Designing a nanobody against DnaA

The target is the chromosomal replication initiator DnaA from Alphaproteobacteria: MRLNFRRPPAYLPDEFSVGPSNRDAVARLRAWETWHNGSLALIGPEAAGKTHLARVWAERVGAYICPEGLRTLTAHIDGPIVVEDADRADIPELLFHLLNRAAQTGQPLLLTGRTLPGTWPAQIPDLRSRLNAMQVVELSPPDDEVLTDILRSFFKSRNIRPSEDIYPYLMARMERSIAAARDLVDRLDEAADAMGRPVSRALAREVLGDDTENLDLFEG

The starting nanobody, numbered sequentially along its chain, is: QVQLVESGGGLVQAGGSLRLSCAASGNVPTLYLTGWYRQTPGSQRELVATILTDPKGDAGNTNYVDSVKGRFTISGDNAKNTVYLQMSSLKPEDTAVYYCNLINFDEDEEKYQSYWGQGTQVTVSS

Predicted structure:
Amino acid sequence: MRLNFRRPPAYLPDEFSVGPSNRDAVARLRAWETWHNGSLALIGPEAAGKTHLARVWAERVGAYICPEGLRTLTAHIDGPIVVEDADRADIPELLFHLLNRAAQTGQPLLLTGRTLPGTWPAQIPDLRSRLNAMQVVELSPPDDEVLTDILRSFFKSRNIRPSEDIYPYLMARMERSIAAARDLVDRLDEAADAMGRPVSRALAREVLGDDTENLDLFEG
Amino acid sequence: QVQLVESGGGLVQAGGSLRLSCAASGNVPTLYLTGWYRQTPGSQRELVATILTDPKGDAGNTNYVDSVKGRFTISGDNAKNTVYLQMSSLKPEDTAVYYCNLINFDEDEEKYQSYWGQGTQVTVSS
């Protein structure tokens, strides 16, 4: 079987990081065998971490990931499917096909998007009906508990175990998104290797710079 | 680069049957999604049925809108690059121009391409 999907390297966590912002979403993802008509929509803003959560789910259940608007056609995919950014899918006919397959076979289909499925472009009336009937779970941007645990998981996937004092430092100085967390862990890992030093709060200070240095101009 | 020609339309009494054909020619891809659509004057084209055509030759993965389920059957003949719509138990509301559509993913341009036939008229009299 030829797959257009490229799995990330070993940096994808093998478990969900759970906290108040995603508890309901994680519960729904874990209970995928019970999804009505075999499908679920995971919605939320760009920064909510929909892609991360969907990919963790896909790894756990062995799902095929349809990247960026259903970029492949295949009749050979059996089993769970993720469609990322289904609200931007170019081919409504294929999305309609997948929704009906999920309902007929019970093989689960996870769709991600920014808004409720009933608002997505659907030039096929029966597709709009299917989208309006979908079960939906909303994902809020990650709370601090989730984001801290995600940082821990990203370090762990690289066999890095920094002292716990790094996390408040990083959380105070980073953008509150999973993409930023991944980038920051990548930067720290690369810097530690280049300098021959362990990942630590001291290293993080050197890599991120000290924003208080900019304030020194006003205090003398 | 792909041409689609529909045939098989015509006038039929309610309760009757017709078989539409959609023959593809040119650089026909090995994996594509074919659909039948229909359109009445003043309305948008609406999907009727789809089939995912696979060069490995098994029964295509077929799908139907609710209004034609049980009455219409979509099928394919990969050797002839032809897709059929067998319509039975026809009703006056099935009267429309029927269009064939082929969609494939162009890996070189990394986007979907969509091709349409000229349409064939189906008229169902009461």
């Amino acid at each position: 079987m030829r797959l257009n999907f490229r799995r990330p390297p070993a940096y994808l966590p093998d478990e969900f990081s759970v906290g108040p912002s995603n508890r309901d979403a994680v519960a729904r993802l874990r209970a995928w065998e019970t999804w009505h008509n075999g499908s679920l929509a995971l919605i939320g803003p760009e920064a909510a971490g929909k892609t991360h959560l969907a990919r963790v789910w896909a790894e756990r259940v062995g799902a095929y990931i349809c990247p960026e608007g259903l970029r492949t056609l295949t009749a050979h995919i059996d089993g769970p499917i993720v469609v990322e950014d289904a609200d931007r899918a170019d081919i409504p006919e294929l999305l309609f096909h997948l929704l009906n397959r999920a309902a007929q076979t019970g093989q689960p289909l996870l769709l991600t998007g920014r808004t409720l499925p009933g608002t997505w472009p659907a030039q096929i009336p029966d597709l709009r009906s299917r989208l309006n009937a979908m079960q939906v779970v909303e994902l809020s941007p990650p709370d601090d508990e989730v984001l801290t645990d995600i940082l821990r998981s990203f370090f762990k996937s690289r066999n890095i175990r920094p002292s716990e004092d790094i996390y408040p430092y990083l959380m105070a100085r980073m953008e509150r998104s999973i993409a930023a967390a991944r980038d920051l862990v990548d930067r720290l890992d690369e810097a530690a290797d280049a300098m021959g030093r362990p990942v630590s709060r001291a290293l993080a200070r050197e890599v991120l710079g000290d924003d208080t240095e900019n304030l020194d101009l006003f205090e003398g | 680069q792909v041409q689609l020609v529909e045939s098989g339309g015509g006038l039929v009494q309610a309760g009757g049957s017709l078989r539409l054909s959609c023959a593809a020619s040119g650089n026909v891809p090995t994996l594509y999604l074919t659909g039948w659509y229909r359109q009445t004057p003043g309305s948008q084209r609406e999907l009727v049925a789809t089939i995912l055509t696979d060069p490995k030759g098994d029964a295509g993965n077929t799908n139907y809108v609710d209004s034609v389920k049980g009455r219409f059957t979509i099928s394919g003949d990969n050797a002839k690059n032809t897709v059929y719509l067998q319509m039975s138990s026809l009703k006056p509301e099935d009267t429309a121009v029927y269009y064939c559509n082929l969609i494939n993913f162009d890996e070189d341009e990394e986007k979907y391409q969509s091709y349409w036939g000229q349409g064939t008229q189906v008229t169902v009299s009461s």

Every structure and binding outcome discussed here is computed rather than measured.

Round 1 makes the substitutions D54G and F105I in the starting design, our first template. The pair is likely very detrimental to binding. In the template, binder Asp54 in CDR2 touches target Ala75 and hydrogen-bonds to target His76, while binder Phe105 in CDR3 rests against target Arg71. Glycine offers no side-chain hydrogen bond and isoleucine no flat ring, so either loss could matter.

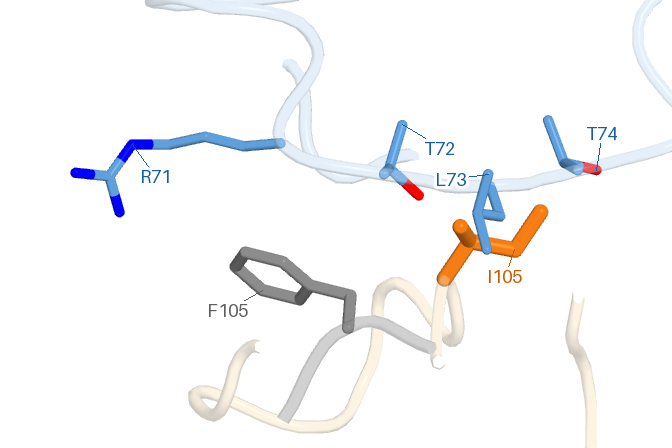
F105I on the template's pose near target Arg71 and Leu73, with the old side chain gray, the new one orange and target residues blue. Only one of the repeated predictions is pictured each time, with dashes for its possible hydrogen bonds; the discussion ignores those that don't recur across predictions.

Round 2 combines L33Y, F105L and Y112D, and the predicted binding outlook is strongly negative. Binder Leu33 in CDR1 meets target Glu93 and Leu94, where tyrosine may be too bulky. Binder Tyr112 in CDR3 covers target Leu70, Arg71 and Ile91 and hydrogen-bonds to the Leu70 backbone. A short, charged aspartate would replace that surface poorly.

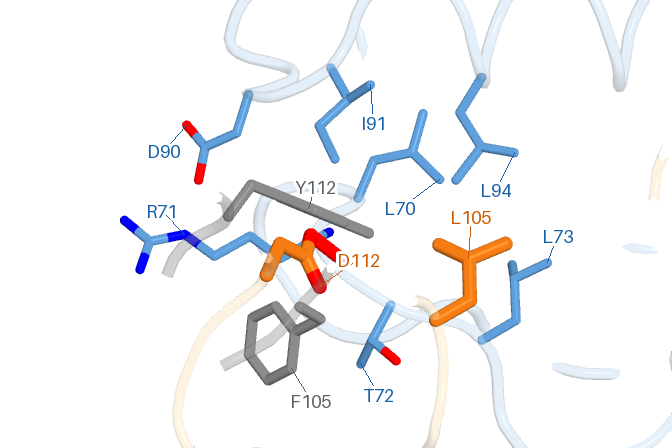
Y112D and F105L near target Leu70, Arg71 and Ile91.

Round 3 tries F105W, after which the complex is predicted to be less stable. Tryptophan keeps an aromatic face for target Arg71, so aromaticity alone seems insufficient. Its larger ring may fit badly, though the variant cannot be placed reliably.

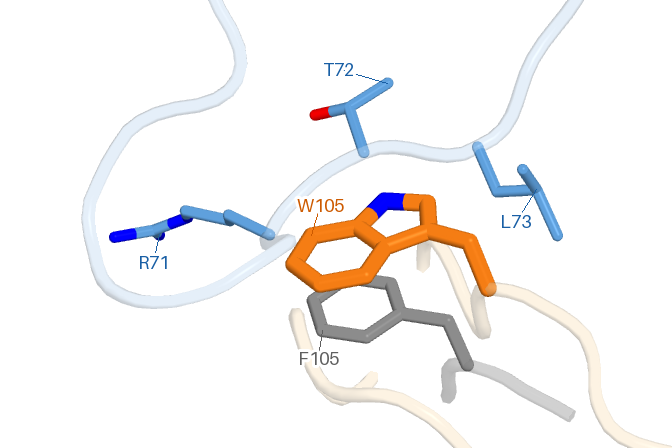
F105W near target Arg71, Thr72 and Leu73.

Round 4 introduces Y32F, which is likely detrimental to binding. Binder Tyr32 in CDR1 only grazes target Leu73, and the contacts do not explain why removing its hydroxyl matters.

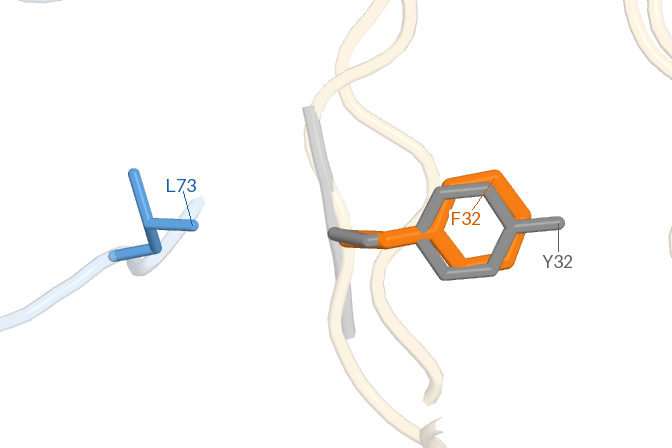
Y32F on the template's pose beside target Leu73.

Round 5 makes E110Y, with a sharply negative predicted outlook. Binder Glu110 in CDR3 has a backbone hydrogen bond with target Arg71. Tyrosine could in principle keep it, so the cost may come from added bulk or from losing a negative charge near the arginine.

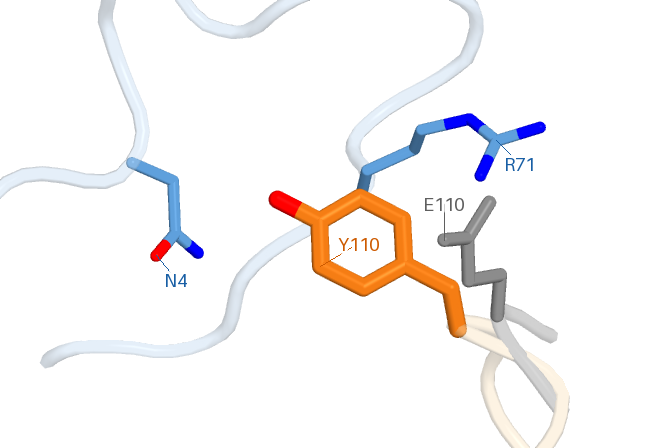
E110Y on the template's pose with target Asn4 and Arg71.

Round 6 brings L52G, and the modelled complex is much less stable. Binder Leu52 in CDR2 lies against target Leu73 and Ala75. Glycine presumably uncovers this nonpolar patch and loosens the loop.

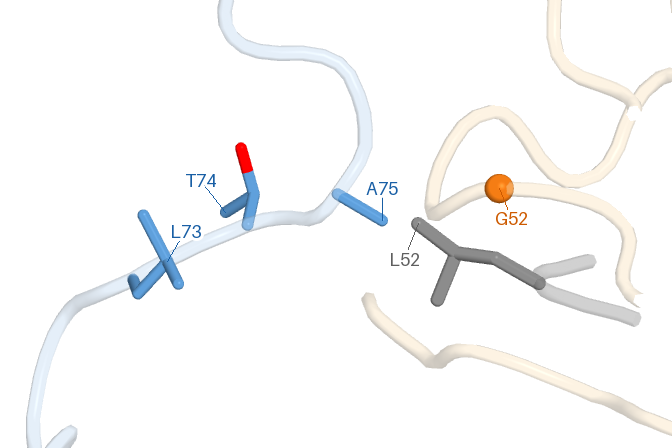
L52G near target Leu73, Thr74 and Ala75.

Round 7 pairs L33I with K56V, which is likely very harmful to binding. Isoleucine branches closer to the backbone than leucine and may fit target Glu93 and Leu94 less well. Valine lacks the reach that brings binder Lys56 in CDR2 against target His76. Either could be responsible.

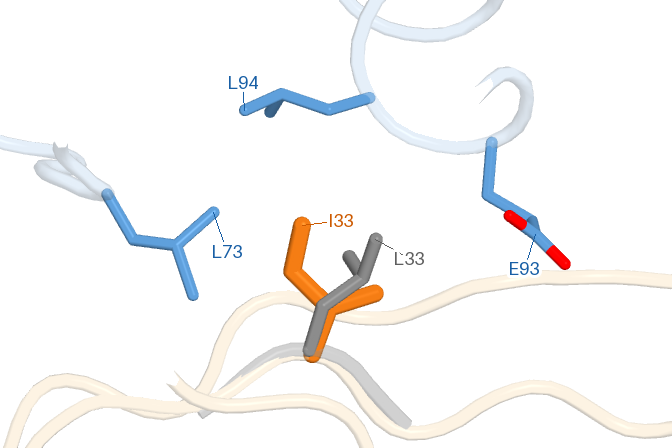
L33I on the template's pose near target Glu93 and Leu94.

Round 8 applies L31T, L52M and F105E, and the computed outlook is very poor. Binder Leu31 in CDR1 shares target Leu73 with binder Leu52. A polar threonine and a more flexible methionine could weaken this hydrophobic cluster, while glutamate removes the ring beside target Arg71.

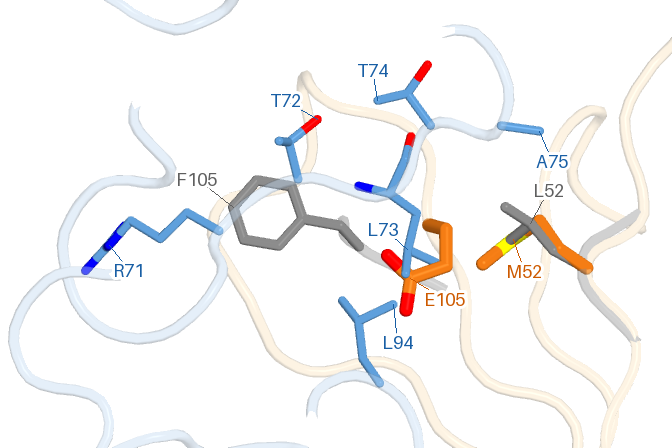
L52M and F105E on the template's pose near target Arg71, Leu73 and Ala75.

Round 9 makes L33D, T50L and Y112H, leaving a complex predicted to be far less stable. Aspartate would put a like charge beside target Glu93. Leucine cannot make the hydrogen bond from binder Thr50 in CDR2 to target His97, and histidine offers target Ile91 less surface than tyrosine does. These effects cannot be separated here.

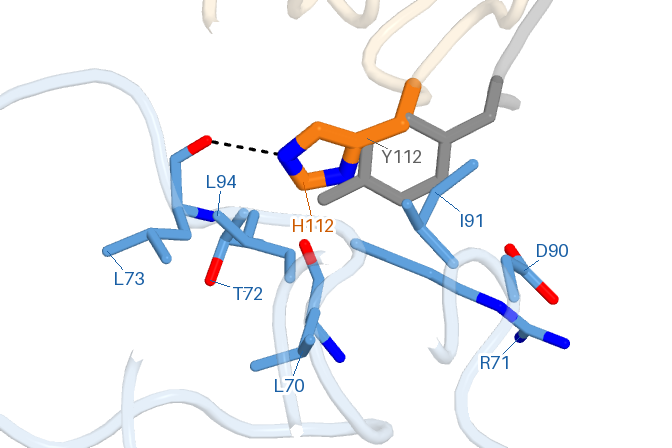
Y112H near target Leu70, Arg71 and Ile91.

Round 10 tests T50Q, which is likely highly detrimental to binding. Glutamine can form hydrogen bonds, but it is longer than threonine. The contact with target His97 may need a polar group held close to the backbone.

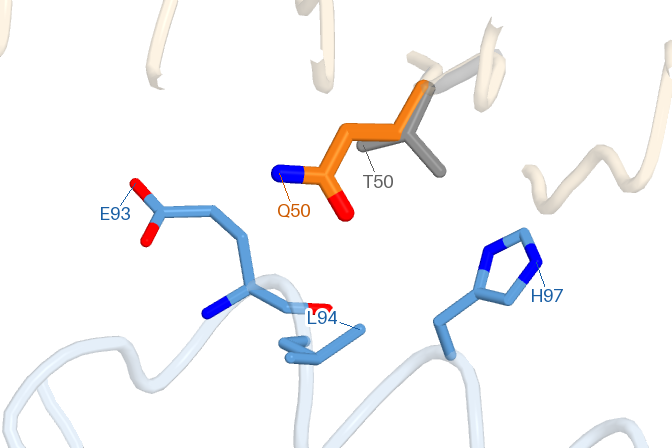
T50Q on the template's pose near target Glu93, Leu94 and His97.

Round 11 takes F105E alone, and the expected outlook is strongly negative. Glutamate might look like a natural partner for target Arg71, yet the packing of the phenyl ring appears to be worth more. This substitution could by itself account for round 8.

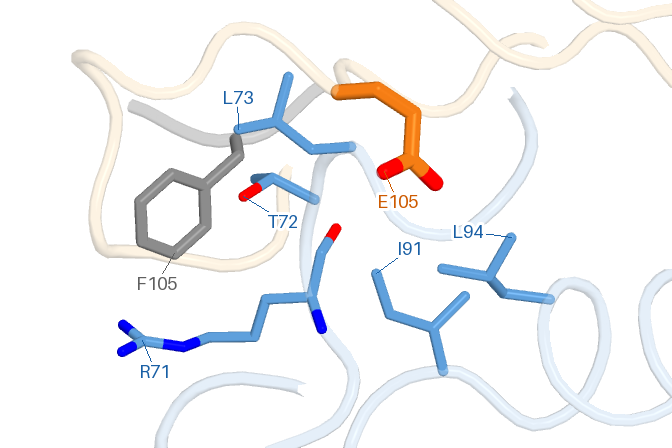
F105E near target Arg71, Leu73, Ile91 and Leu94.

Round 12 introduces D106L. The complex is predicted to be more stable, and this variant becomes the template. Binder Asp106 in CDR3 has no persistent contact, and leucine merely brushes target Thr72, so the benefit is probably indirect. Binder Phe105 gains target Leu73, a good nonpolar partner. Binder Tyr112 settles against target Asp90 and shifts its hydrogen bond from the backbone of target Leu70 to that of Asp90, while binder Glu110 loses its bond to target Arg71.

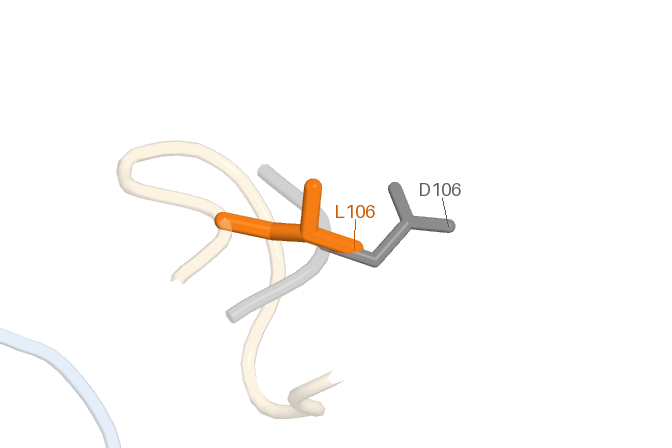
D106L, with no target residue close enough to be drawn.

Round 13 combines I103V, E107G and Y112K in CDR3. Relative to the new template, they are likely very detrimental to binding. Valine shortens binder Ile103, which touches target Ile91 and Glu93, and lysine removes the ring lying on target Asp90 and Ile91. Binder Glu107 only skims target Thr72 to Thr74, but glycine there could slacken the loop.

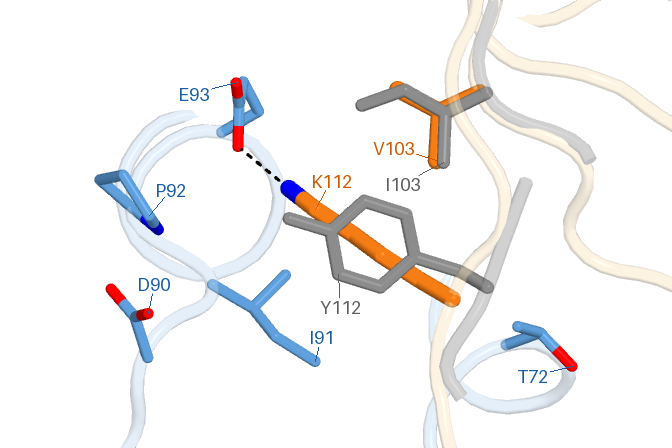
Y112K and I103V near target Asp90, Ile91 and Glu93.

Round 14 pairs T50V with E110K, and the predicted outlook is much worse. Valine keeps threonine's shape but lacks the hydroxyl for target His97. Lysine brings a positive charge toward target Arg71, which binder Glu110 now touches only lightly. Both are plausible causes.

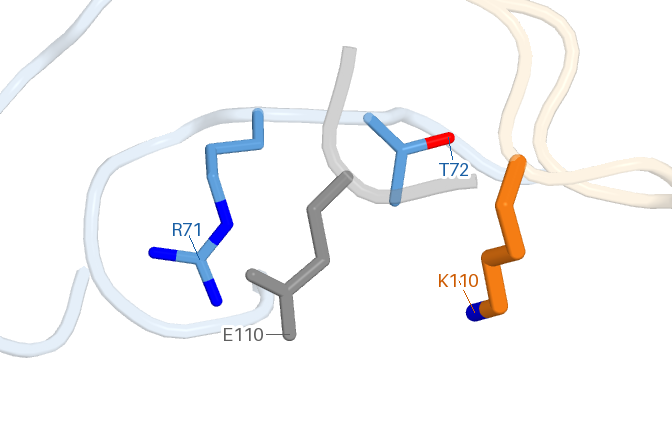
E110K on the template's pose near target Arg71 and Thr72.

Round 15 makes K111G, after which the modelled complex is far less stable. Binder Lys111 in CDR3 has no lasting contact with the target, so the contacts offer no explanation. Added loop flexibility is one possibility.

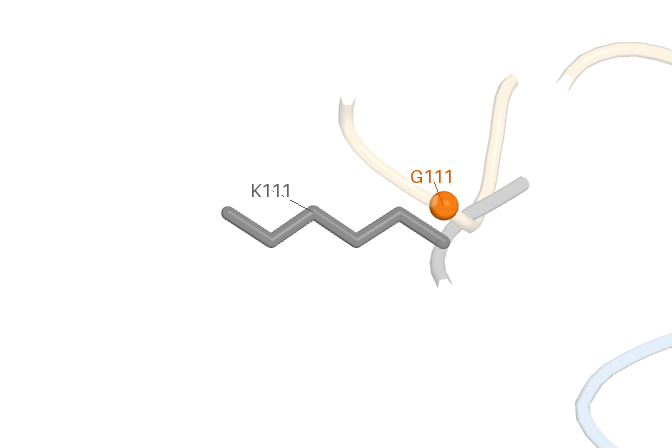
K111G on the template's pose, with no target residue close enough to be drawn.

Round 16 applies T53A, E109P and S114R. Together they are likely beneficial for binding, and all pass into the template. None of the replaced residues holds a steady contact, and neither does binder Ala53 in CDR2. In CDR3, binder Pro109 now rests on target Arg71 and Thr72, perhaps stiffening the loop, and binder Arg114 forms a salt bridge with target Glu93. Binder Leu47 in the framework also reaches that glutamate. In exchange, binder Leu52 loses target Ile77 and binder Tyr112 loses target Asp90. No single substitution can be credited.

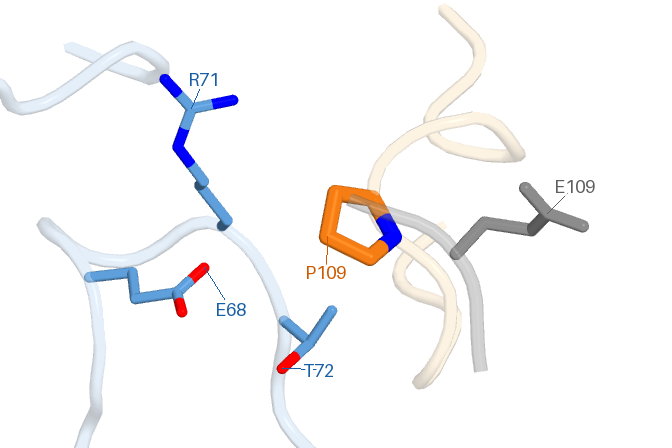
E109P near target Glu68, Arg71 and Thr72.

Round 17 pairs L31F with K111G. The predicted binding outlook is positive, and both are kept. The larger binder Phe31 retains target Leu73 and extends to Ala75. Binder Gly111 and Leu106 gain backbone hydrogen bonds to target Thr72, and binder Asp108 gains a salt bridge with target Arg71. Packing is lost between binder Asn63 and target His97, and between binder Ile103 and target Glu93. Recall that K111G alone is predicted to be very harmful in round 15. Glycine may suit the loop once Pro109 is present, or Phe31 may outweigh its cost.

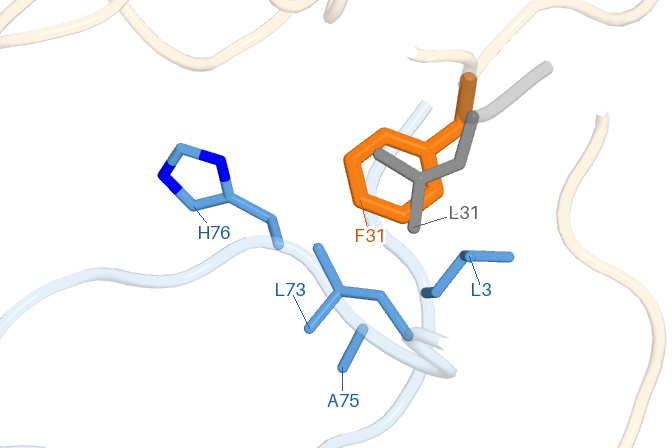
L31F near target Leu73, Ala75 and His76.

The best design overall carries L31F, T53A, D106L, E109P, K111G and S114R. Its interface is modelled with confidence, and it is predicted to bind far better than the start: QVQLVESGGGLVQAGGSLRLSCAASGNVPTFYLTGWYRQTPGSQRELVATILADPKGDAGNTNYVDSVKGRFTISGDNAKNTVYLQMSSLKPEDTAVYYCNLINFLEDPEGYQRYWGQGTQVTVSS

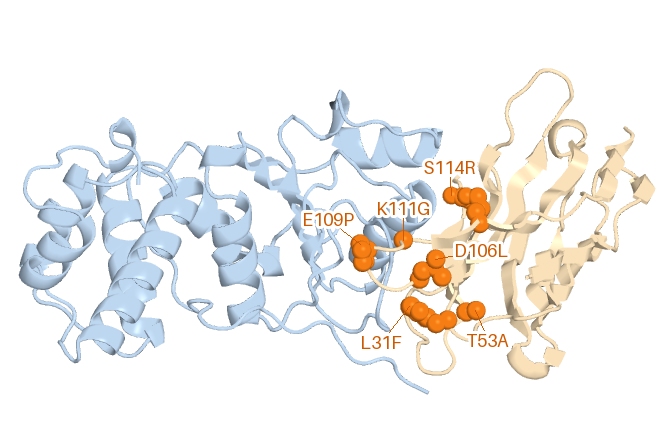
The final complex, with the target pale blue, the binder pale orange and side chains that differ from the start as orange spheres.

The predictions favor a binder that covers target Leu73, Ala75, Ile91 and Leu94 with nonpolar and aromatic side chains, here Phe31, Leu33, Ile103, Phe105 and Tyr112. Around these they favor complementary charges, with binder Arg114 facing target Glu93 and binder Asp108 facing target Arg71, and a CDR3 backbone that can hydrogen-bond to target Thr72. Binder Asp54 supplies a polar partner for target His76. The framework, untested here, also contributes: binder Tyr37 and Asn63 hydrogen-bond to target Glu93 and Asn100 respectively, binder Leu47 covers target Phe96 and Ile124, and binder Asp66 pairs with target Arg130.

On the binder, the predictions argue against enlarging or charging Phe105, lengthening Thr50, stripping Leu52 to glycine, removing the Tyr32 hydroxyl or putting tyrosine at position 110. They favor exploring CDR3 positions that make little contact, with the caution that a substitution such as K111G can fare very differently depending on the changes that accompany it.